# Designing an antibody against an AsnC-type helix-turn-helix protein

The target is an HTH asnC-type domain-containing protein from Cerasibacillus, or possibly one domain of it.

Target sequence: MACVNDTQLSGTDKKILAVIKNKALSTEKIAEEVGLPLFKVRSRLRELKSNGYIIEKDSLYQVNPTVNEE

Starting antibody Fv: VH: DVKLVESGGGLVKLGGSLKLSCAASGFTFSKSIMSWVRQTPEKRLELVATINNSGDEAYHPDTMKGRFTISRDNAKNTLYLQMSSLKSEDTALYYCARTAPGYSFAFDYWGQGTTLTVSS VL: DVVMTQTPLSLPVSLGDPASISCRSSQSLLSSEGNTYLHWYLQKPGQSPKLLIYKVSNRFSGVPDKFSGSGSGTDFTLKISRVEAEDQGVYFCSQHLEGPITFGGGTKLEIK

Modelled complex:
Amino acid sequence: MACVNDTQLSGTDKKILAVIKNKALSTEKIAEEVGLPLFKVRSRLRELKSNGYIIEKDSLYQVNPTVNEE
Amino acid sequence: DVKLVESGGGLVKLGGSLKLSCAASGFTFSKSIMSWVRQTPEKRLELVATINNSGDEAYHPDTMKGRFTISRDNAKNTLYLQMSSLKSEDTALYYCARTAPGYSFAFDYWGQGTTLTVSS
Amino acid sequence: DVVMTQTPLSLPVSLGDPASISCRSSQSLLSSEGNTYLHWYLQKPGQSPKLLIYKVSNRFSGVPDKFSGSGSGTDFTLKISRVEAEDQGVYFCSQHLEGPITFGGGTKLEIK
């Protein structure tokens, strides 16, 4: 049975999702706000996007509107 | 003025351990991304580790993973590098560096470094 | 890891002459947002590295305009319009796009 809980999200992933919860931000702005190096945030954004948690629109990242903020 | 001062280097035998420190002043340390970068005797520069502002997220390149641990104490404005299982190729000058989001995440300030020599 | 290749390794230059340093990356340093995370550092004799140029072409604070950076994708150039004794040192390019951050092997600039 597929479990939908936060155990698959890293601490970094949760920080990113919190930062963009109600807004869309560039990679640099996200990295600045979470206080992490650019390359680390880029890596996590790729995974979050690939897994459907976020979308990219006009080079900004936001929470996927079809995913409930849990 | 931004100031970064590394310490704790020295001569260590193969397989030994050593902890480096970097004392920071002249900026809000607890808001800054910090890194250790080393310079080999051949003068090549290599990232050793990076840590986020709060200290709860760290990155170690695969070649350093398991042997080196970056940490920080924001109350003391100090960055640390715990090194273990030291190898001859770890002989280098170790720099503390600050990441500047405002300069496209470049390293805008570096300390003067502390030397680690690993002997057989 | 992204490999950064600098040429030349050694660059003897007459006082007052221009200098040019090449840096090439094993993959594009252009982000999807249009930023290219290629930086240049200068390490003068006996000193630690210092930021010189960030994001290809932007001079760091206090860097004179005789230093200029250019390039895109995988090929980058640092130019010095007139070399002075104080410009001697090792120049490093570095990419900050992908982890781990990697550096070129350095170009040692010397007055001959």

The site spans helices and loops. Target G35, L36, P37, L38 and F39 form a nonpolar patch, accompanied by acidic E28 and E32 and basic K15, K40, R42 and R46.

Numbering runs sequentially along each chain, and each step mutates the incumbent, the best design so far. All structures and outcomes here are computed predictions, unverified by measurement.

## Step 1

Problem: What is the verdict on heavy-chain P101→Y + light-chain L97→D? The proline rests against target E32; the leucine contacts target R42 and hydrogen-bonds to it through the backbone.

Solution: Neutral, by prediction, so the incumbent stays. Tyrosine still meets E32, while aspartate keeps the backbone bond and forms a salt bridge with R42. Light-chain K55 pairs with target E28, but light-chain E33 nears target E56, a repulsion that may offset these gains.

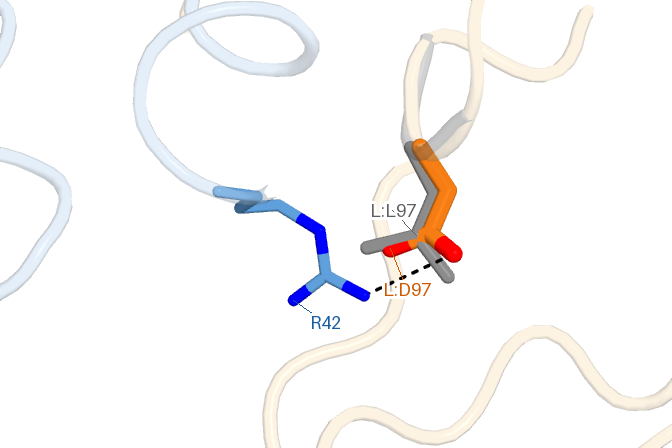
Light-chain L97→D is shown beside target R42, with the old side chain gray, the new orange and the target blue. Here and below, any dashes link polar atoms that lie close in one sampled model; some don't hold up in repeat predictions, and the text doesn't count them.

## Step 2

Problem: What binding outcome is expected from heavy-chain Y59→W + light-chain L97→P? The tyrosine lies against target F39, and the leucine holds target R42.

Solution: Likely severely impaired, and the pair is dropped. No reliable bound arrangement emerges. Proline may distort the backbone that bonds to R42, or tryptophan may crowd F39; the effects cannot be separated.

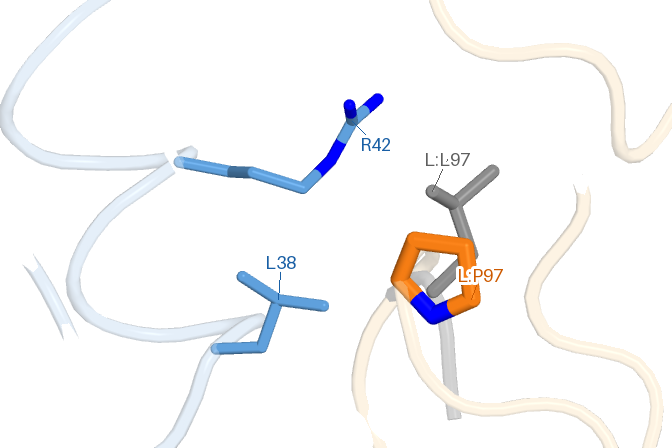
Light-chain L97→P appears with target L38 and R42.

## Step 3

Problem: How would heavy-chain S104→G change engagement? This CDR-H3 serine has no lasting target contact.

Solution: Modelled engagement is about unchanged, and serine stays. Glycine makes no stable contact either. Heavy-chain F105 gains target P37 and light-chain K55 bridges to target E28, without evident benefit.

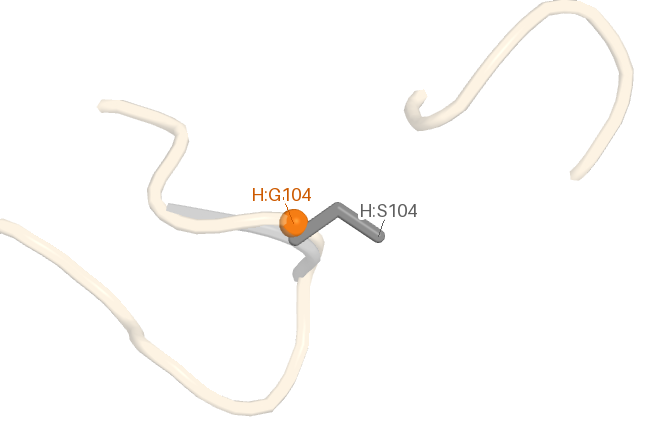
Heavy-chain S104→G is shown with no target residue near enough to draw.

## Step 4

Problem: What happens to affinity with heavy-chain A58→P? This CDR-H2 alanine makes no consistent target contact.

Solution: Predicted affinity rises, and the mutation joins the incumbent. Proline only grazes target K40, while heavy-chain T50 gains contact with target F39. Proline restricts the backbone, so it may steady its contacting neighbours.

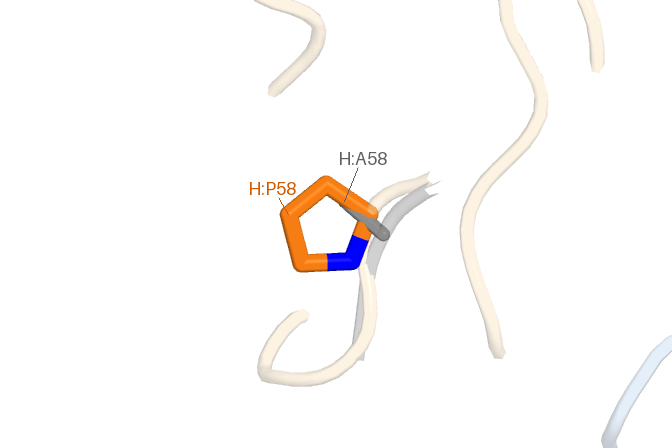
Heavy-chain A58→P is shown with no target residue in drawing range.

## Step 5

Problem: What is the verdict on heavy-chain Y59→F + light-chain E98→D? The tyrosine meets target F39; the glutamate forms salt bridges with target R42 and R46.

Solution: Neutral in the model, so neither is kept. Phenylalanine still meets F39, suggesting the ring matters more than the hydroxyl. The shorter aspartate reaches only R42.

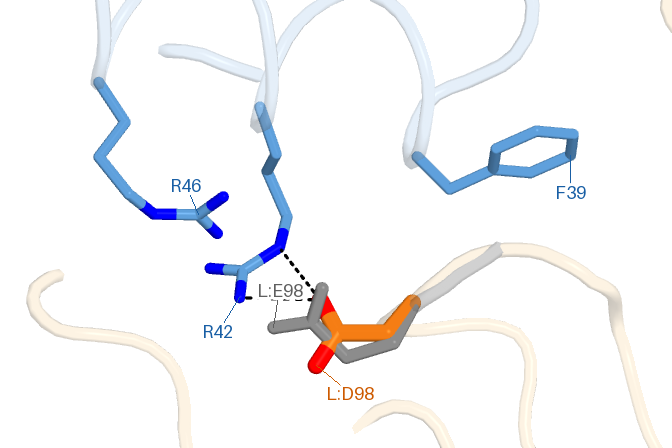
Light-chain E98→D appears with target F39, R42 and R46.

## Step 6

Problem: What binding outcome is expected from heavy-chain N52→S + heavy-chain G102→S? The asparagine leans on target L36; the glycine has no regular partner.

Solution: Likely improved, and both carry forward. Heavy-chain S52 still touches L36, and S102 finds no steady partner. The contacts do not explain the gain, and neither mutation can be credited alone.

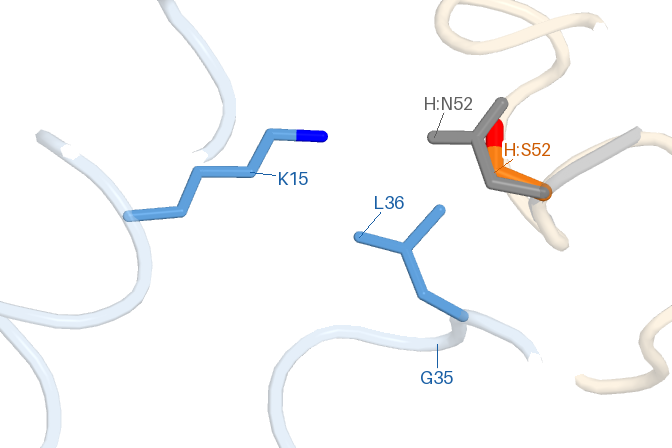
Heavy-chain N52→S appears with target K15, G35 and L36.

## Step 7

Problem: How would heavy-chain P101→I change engagement? The proline sits against target E32.

Solution: Computed engagement is much the same, so proline remains. Isoleucine touches E32, as tyrosine does, suggesting a tolerant position. Heavy-chain F105 trades target E32 for P37, and heavy-chain E57 loses its bond to the backbone of target T12.

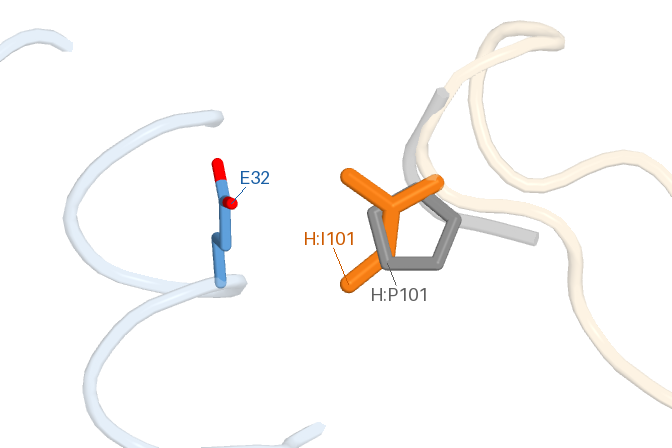
Heavy-chain P101→I is drawn beside target E32.

## Step 8

Problem: What happens to affinity with heavy-chain F105→P + light-chain G99→D? The phenylalanine contacts target E28, A31, E32 and L38; the glycine just brushes target F39.

Solution: Predicted affinity falls sharply, and the incumbent stands. Proline holds none of the ring's contacts, and heavy-chain T50, S52 and P101 lose target F39, L36 and E32, respectively. Aspartate does meet F39, and light-chain K55 pairs with target E28. Losing the ring is a plausible cause, though a charge against nonpolar F39 may also hurt.

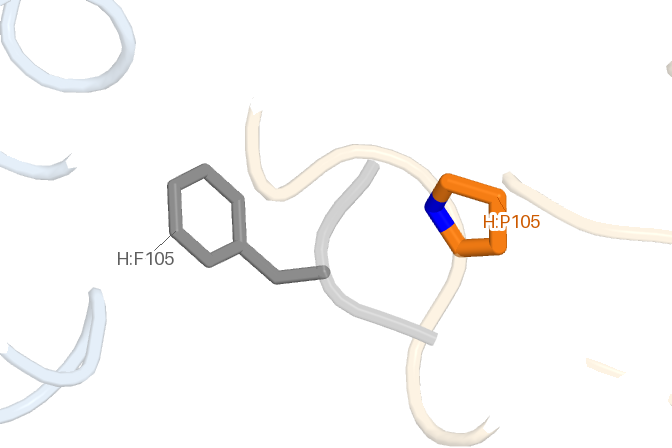
Heavy-chain F105→P is shown with the old binder overlaid on the new pose and no target residue near enough to draw.

## Step 9

Problem: What is the verdict on heavy-chain I33→V + heavy-chain E57→D? The isoleucine covers target G35, L36 and P37. The glutamate hydrogen-bonds to the side chain and backbone of target T12, touches L36 and bridges to K40.

Solution: Beneficial, by prediction, and both enter the incumbent. Every contact survives except the bond to the T12 backbone. Shorter side chains may fit more snugly, but the contacts show neither why the pair helps nor which mutation matters.

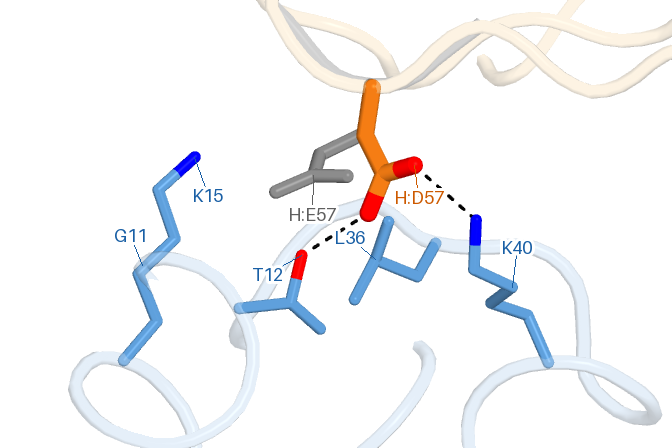
Heavy-chain E57→D appears with target G11, T12, K15, L36 and K40.

## Step 10

Problem: What binding outcome is expected from light-chain S31→D? This CDR-L1 serine skims target R42.

Solution: Likely comparable, so serine stays. Aspartate also only skims R42, apparently too peripherally to form a salt bridge.

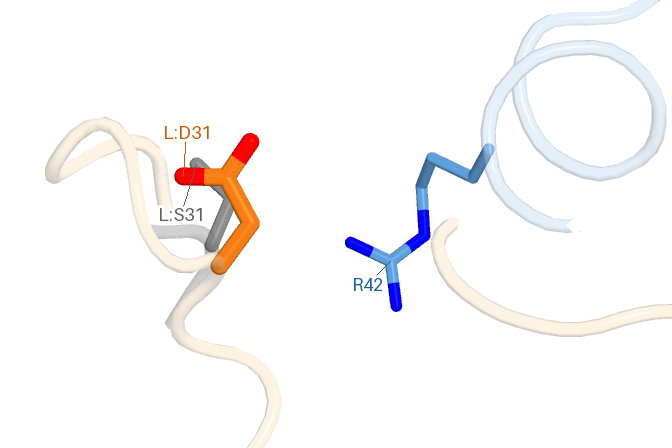
Light-chain S31→D is drawn beside target R42.

## Step 11

Problem: How would light-chain Y37→I change engagement? The tyrosine hydrogen-bonds to target E28 and lies against E28 and L38.

Solution: Modelled engagement stays about level, and tyrosine is retained. Isoleucine keeps only L38. New hydrogen bonds, from light-chain N35 to target E28 and from the light-chain S32 backbone to target S59, may compensate, although light-chain E33 approaches the like-charged E28.

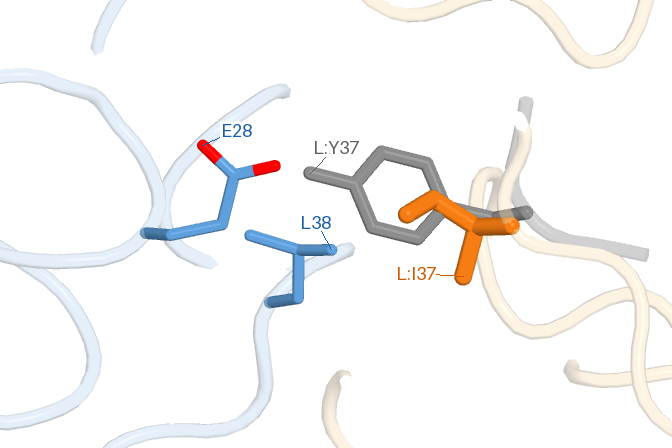
Light-chain Y37→I appears with target E28 and L38.

## Step 12

Problem: What happens to affinity with heavy-chain T50→K? The threonine touches target F39.

Solution: Predicted affinity falls steeply, and the mutation is discarded. Lysine contacts target P37 and F39, while light-chain E98 loses its bridge to target R46. A long, charged side chain probably suits this nonpolar patch poorly, shedding water without finding a countercharge.

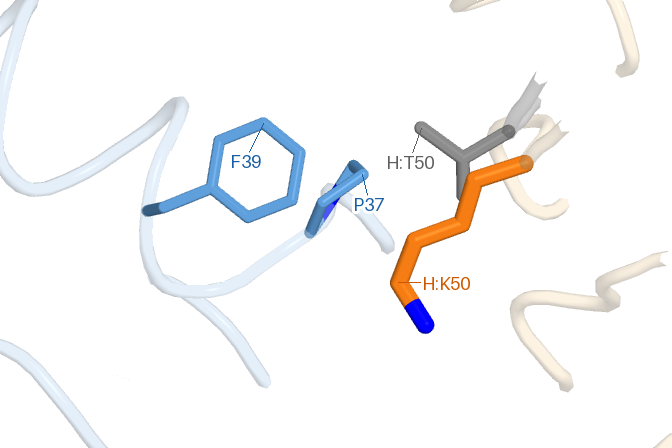
Heavy-chain T50→K appears with target P37 and F39.

## Step 13

Problem: What is the verdict on heavy-chain S52→K + light-chain Y37→F? The serine now lightly touches target G35 and L36; the tyrosine contacts target L38 and bonds to E28.

Solution: Detrimental in the model, so the incumbent holds. Lysine meets L36 and bonds to the backbone of target V34, but heavy-chain D56 loses its bridge to target K15. Phenylalanine keeps its packing without the hydrogen bond, light-chain N35 bonds to E28, and heavy-chain Y59 gains target K40. Since step 11 tolerates losing the hydroxyl, lysine is the likelier cause.

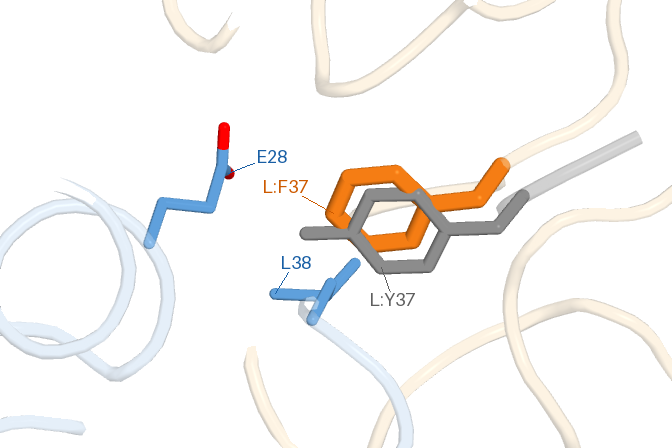
Light-chain Y37→F is drawn with target E28 and L38.

## Step 14

Problem: What binding outcome is expected from heavy-chain S52→V + heavy-chain D56→P? The serine grazes target G35 and L36; the aspartate pairs with target K15.

Solution: Likely greatly impaired, and neither is adopted. The model finds no dependable placement. Proline removes the charge facing K15 and may bend CDR-H2, while branched valine may crowd it; either could be responsible.

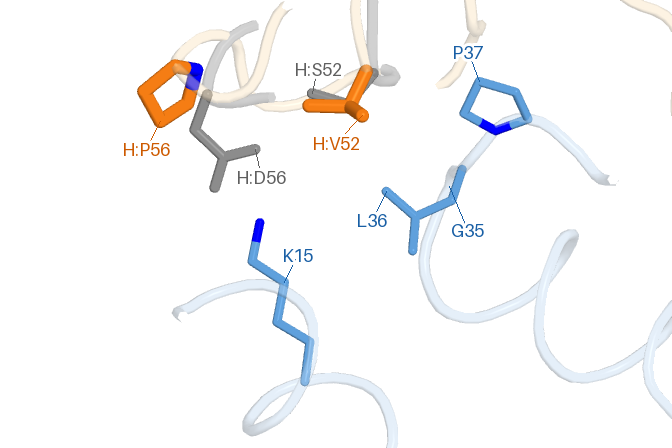
Heavy-chain S52→V + heavy-chain D56→P appear with target K15, G35, L36 and P37.

## Step 15

Problem: How would heavy-chain N53→Q change engagement? The asparagine touches target G35, and their backbones share a hydrogen bond.

Solution: Predicted engagement is essentially unchanged, and asparagine stays. Glutamine keeps both contacts, probably because a backbone bond depends little on side-chain length. Heavy-chain T50 loses target F39 without evident cost.

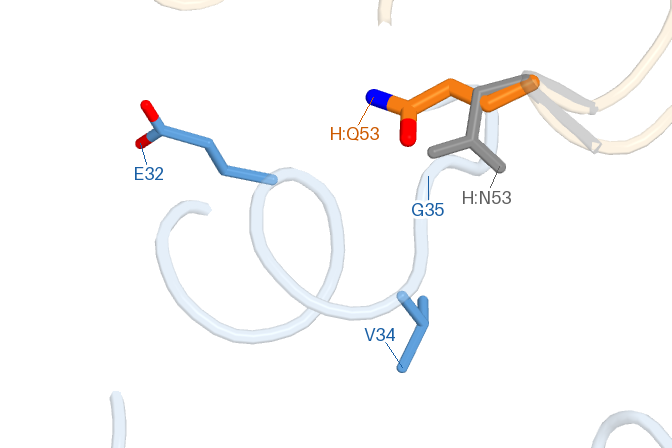
Heavy-chain N53→Q appears with target E32, V34 and G35.

## What this target wants

The best design comes from step 9 and is predicted to bind far better than the start. It carries heavy-chain I33→V + N52→S + E57→D + A58→P + G102→S.

Final sequence: VH: DVKLVESGGGLVKLGGSLKLSCAASGFTFSKSVMSWVRQTPEKRLELVATISNSGDDPYHPDTMKGRFTISRDNAKNTLYLQMSSLKSEDTALYYCARTAPSYSFAFDYWGQGTTLTVSS VL: DVVMTQTPLSLPVSLGDPASISCRSSQSLLSSEGNTYLHWYLQKPGQSPKLLIYKVSNRFSGVPDKFSGSGSGTDFTLKISRVEAEDQGVYFCSQHLEGPITFGGGTKLEIK

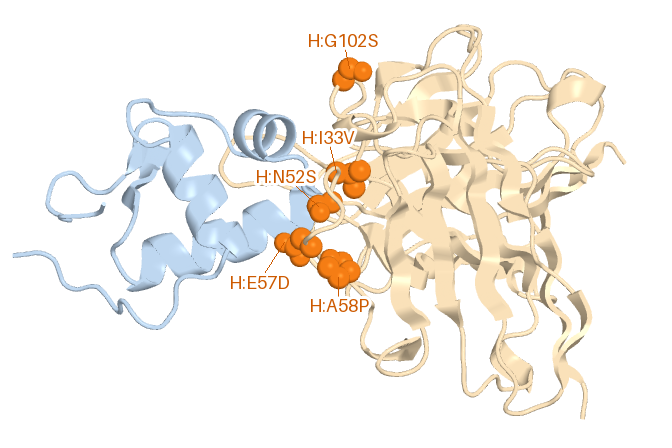
The final complex shows the target pale blue, the binder pale orange and the changed side chains as orange spheres.

The predictions favor uncharged side chains over the target's G35–F39 patch: compact heavy-chain V33 and T50, aromatic rings at heavy-chain 59 and 105, and hydrophobic bulk at light-chain 37 and 101.

Around it, they favor acids facing the target's bases: heavy-chain D56 for K15, heavy-chain D57 for K40, and light-chain E98 for R42 and R46. Hydrogen bonds link heavy-chain N53 to target G35, light-chain E33 to target T27, and light-chain L97 to target R42. Proline is favored at heavy-chain 58, as is a small residue at 52, though the latter rests on paired mutations.

The predictions argue against lysine at heavy-chain 50 and probably 52. They also caution against proline at heavy-chain 56 or 105 or light-chain 97, although each is tested only alongside another mutation.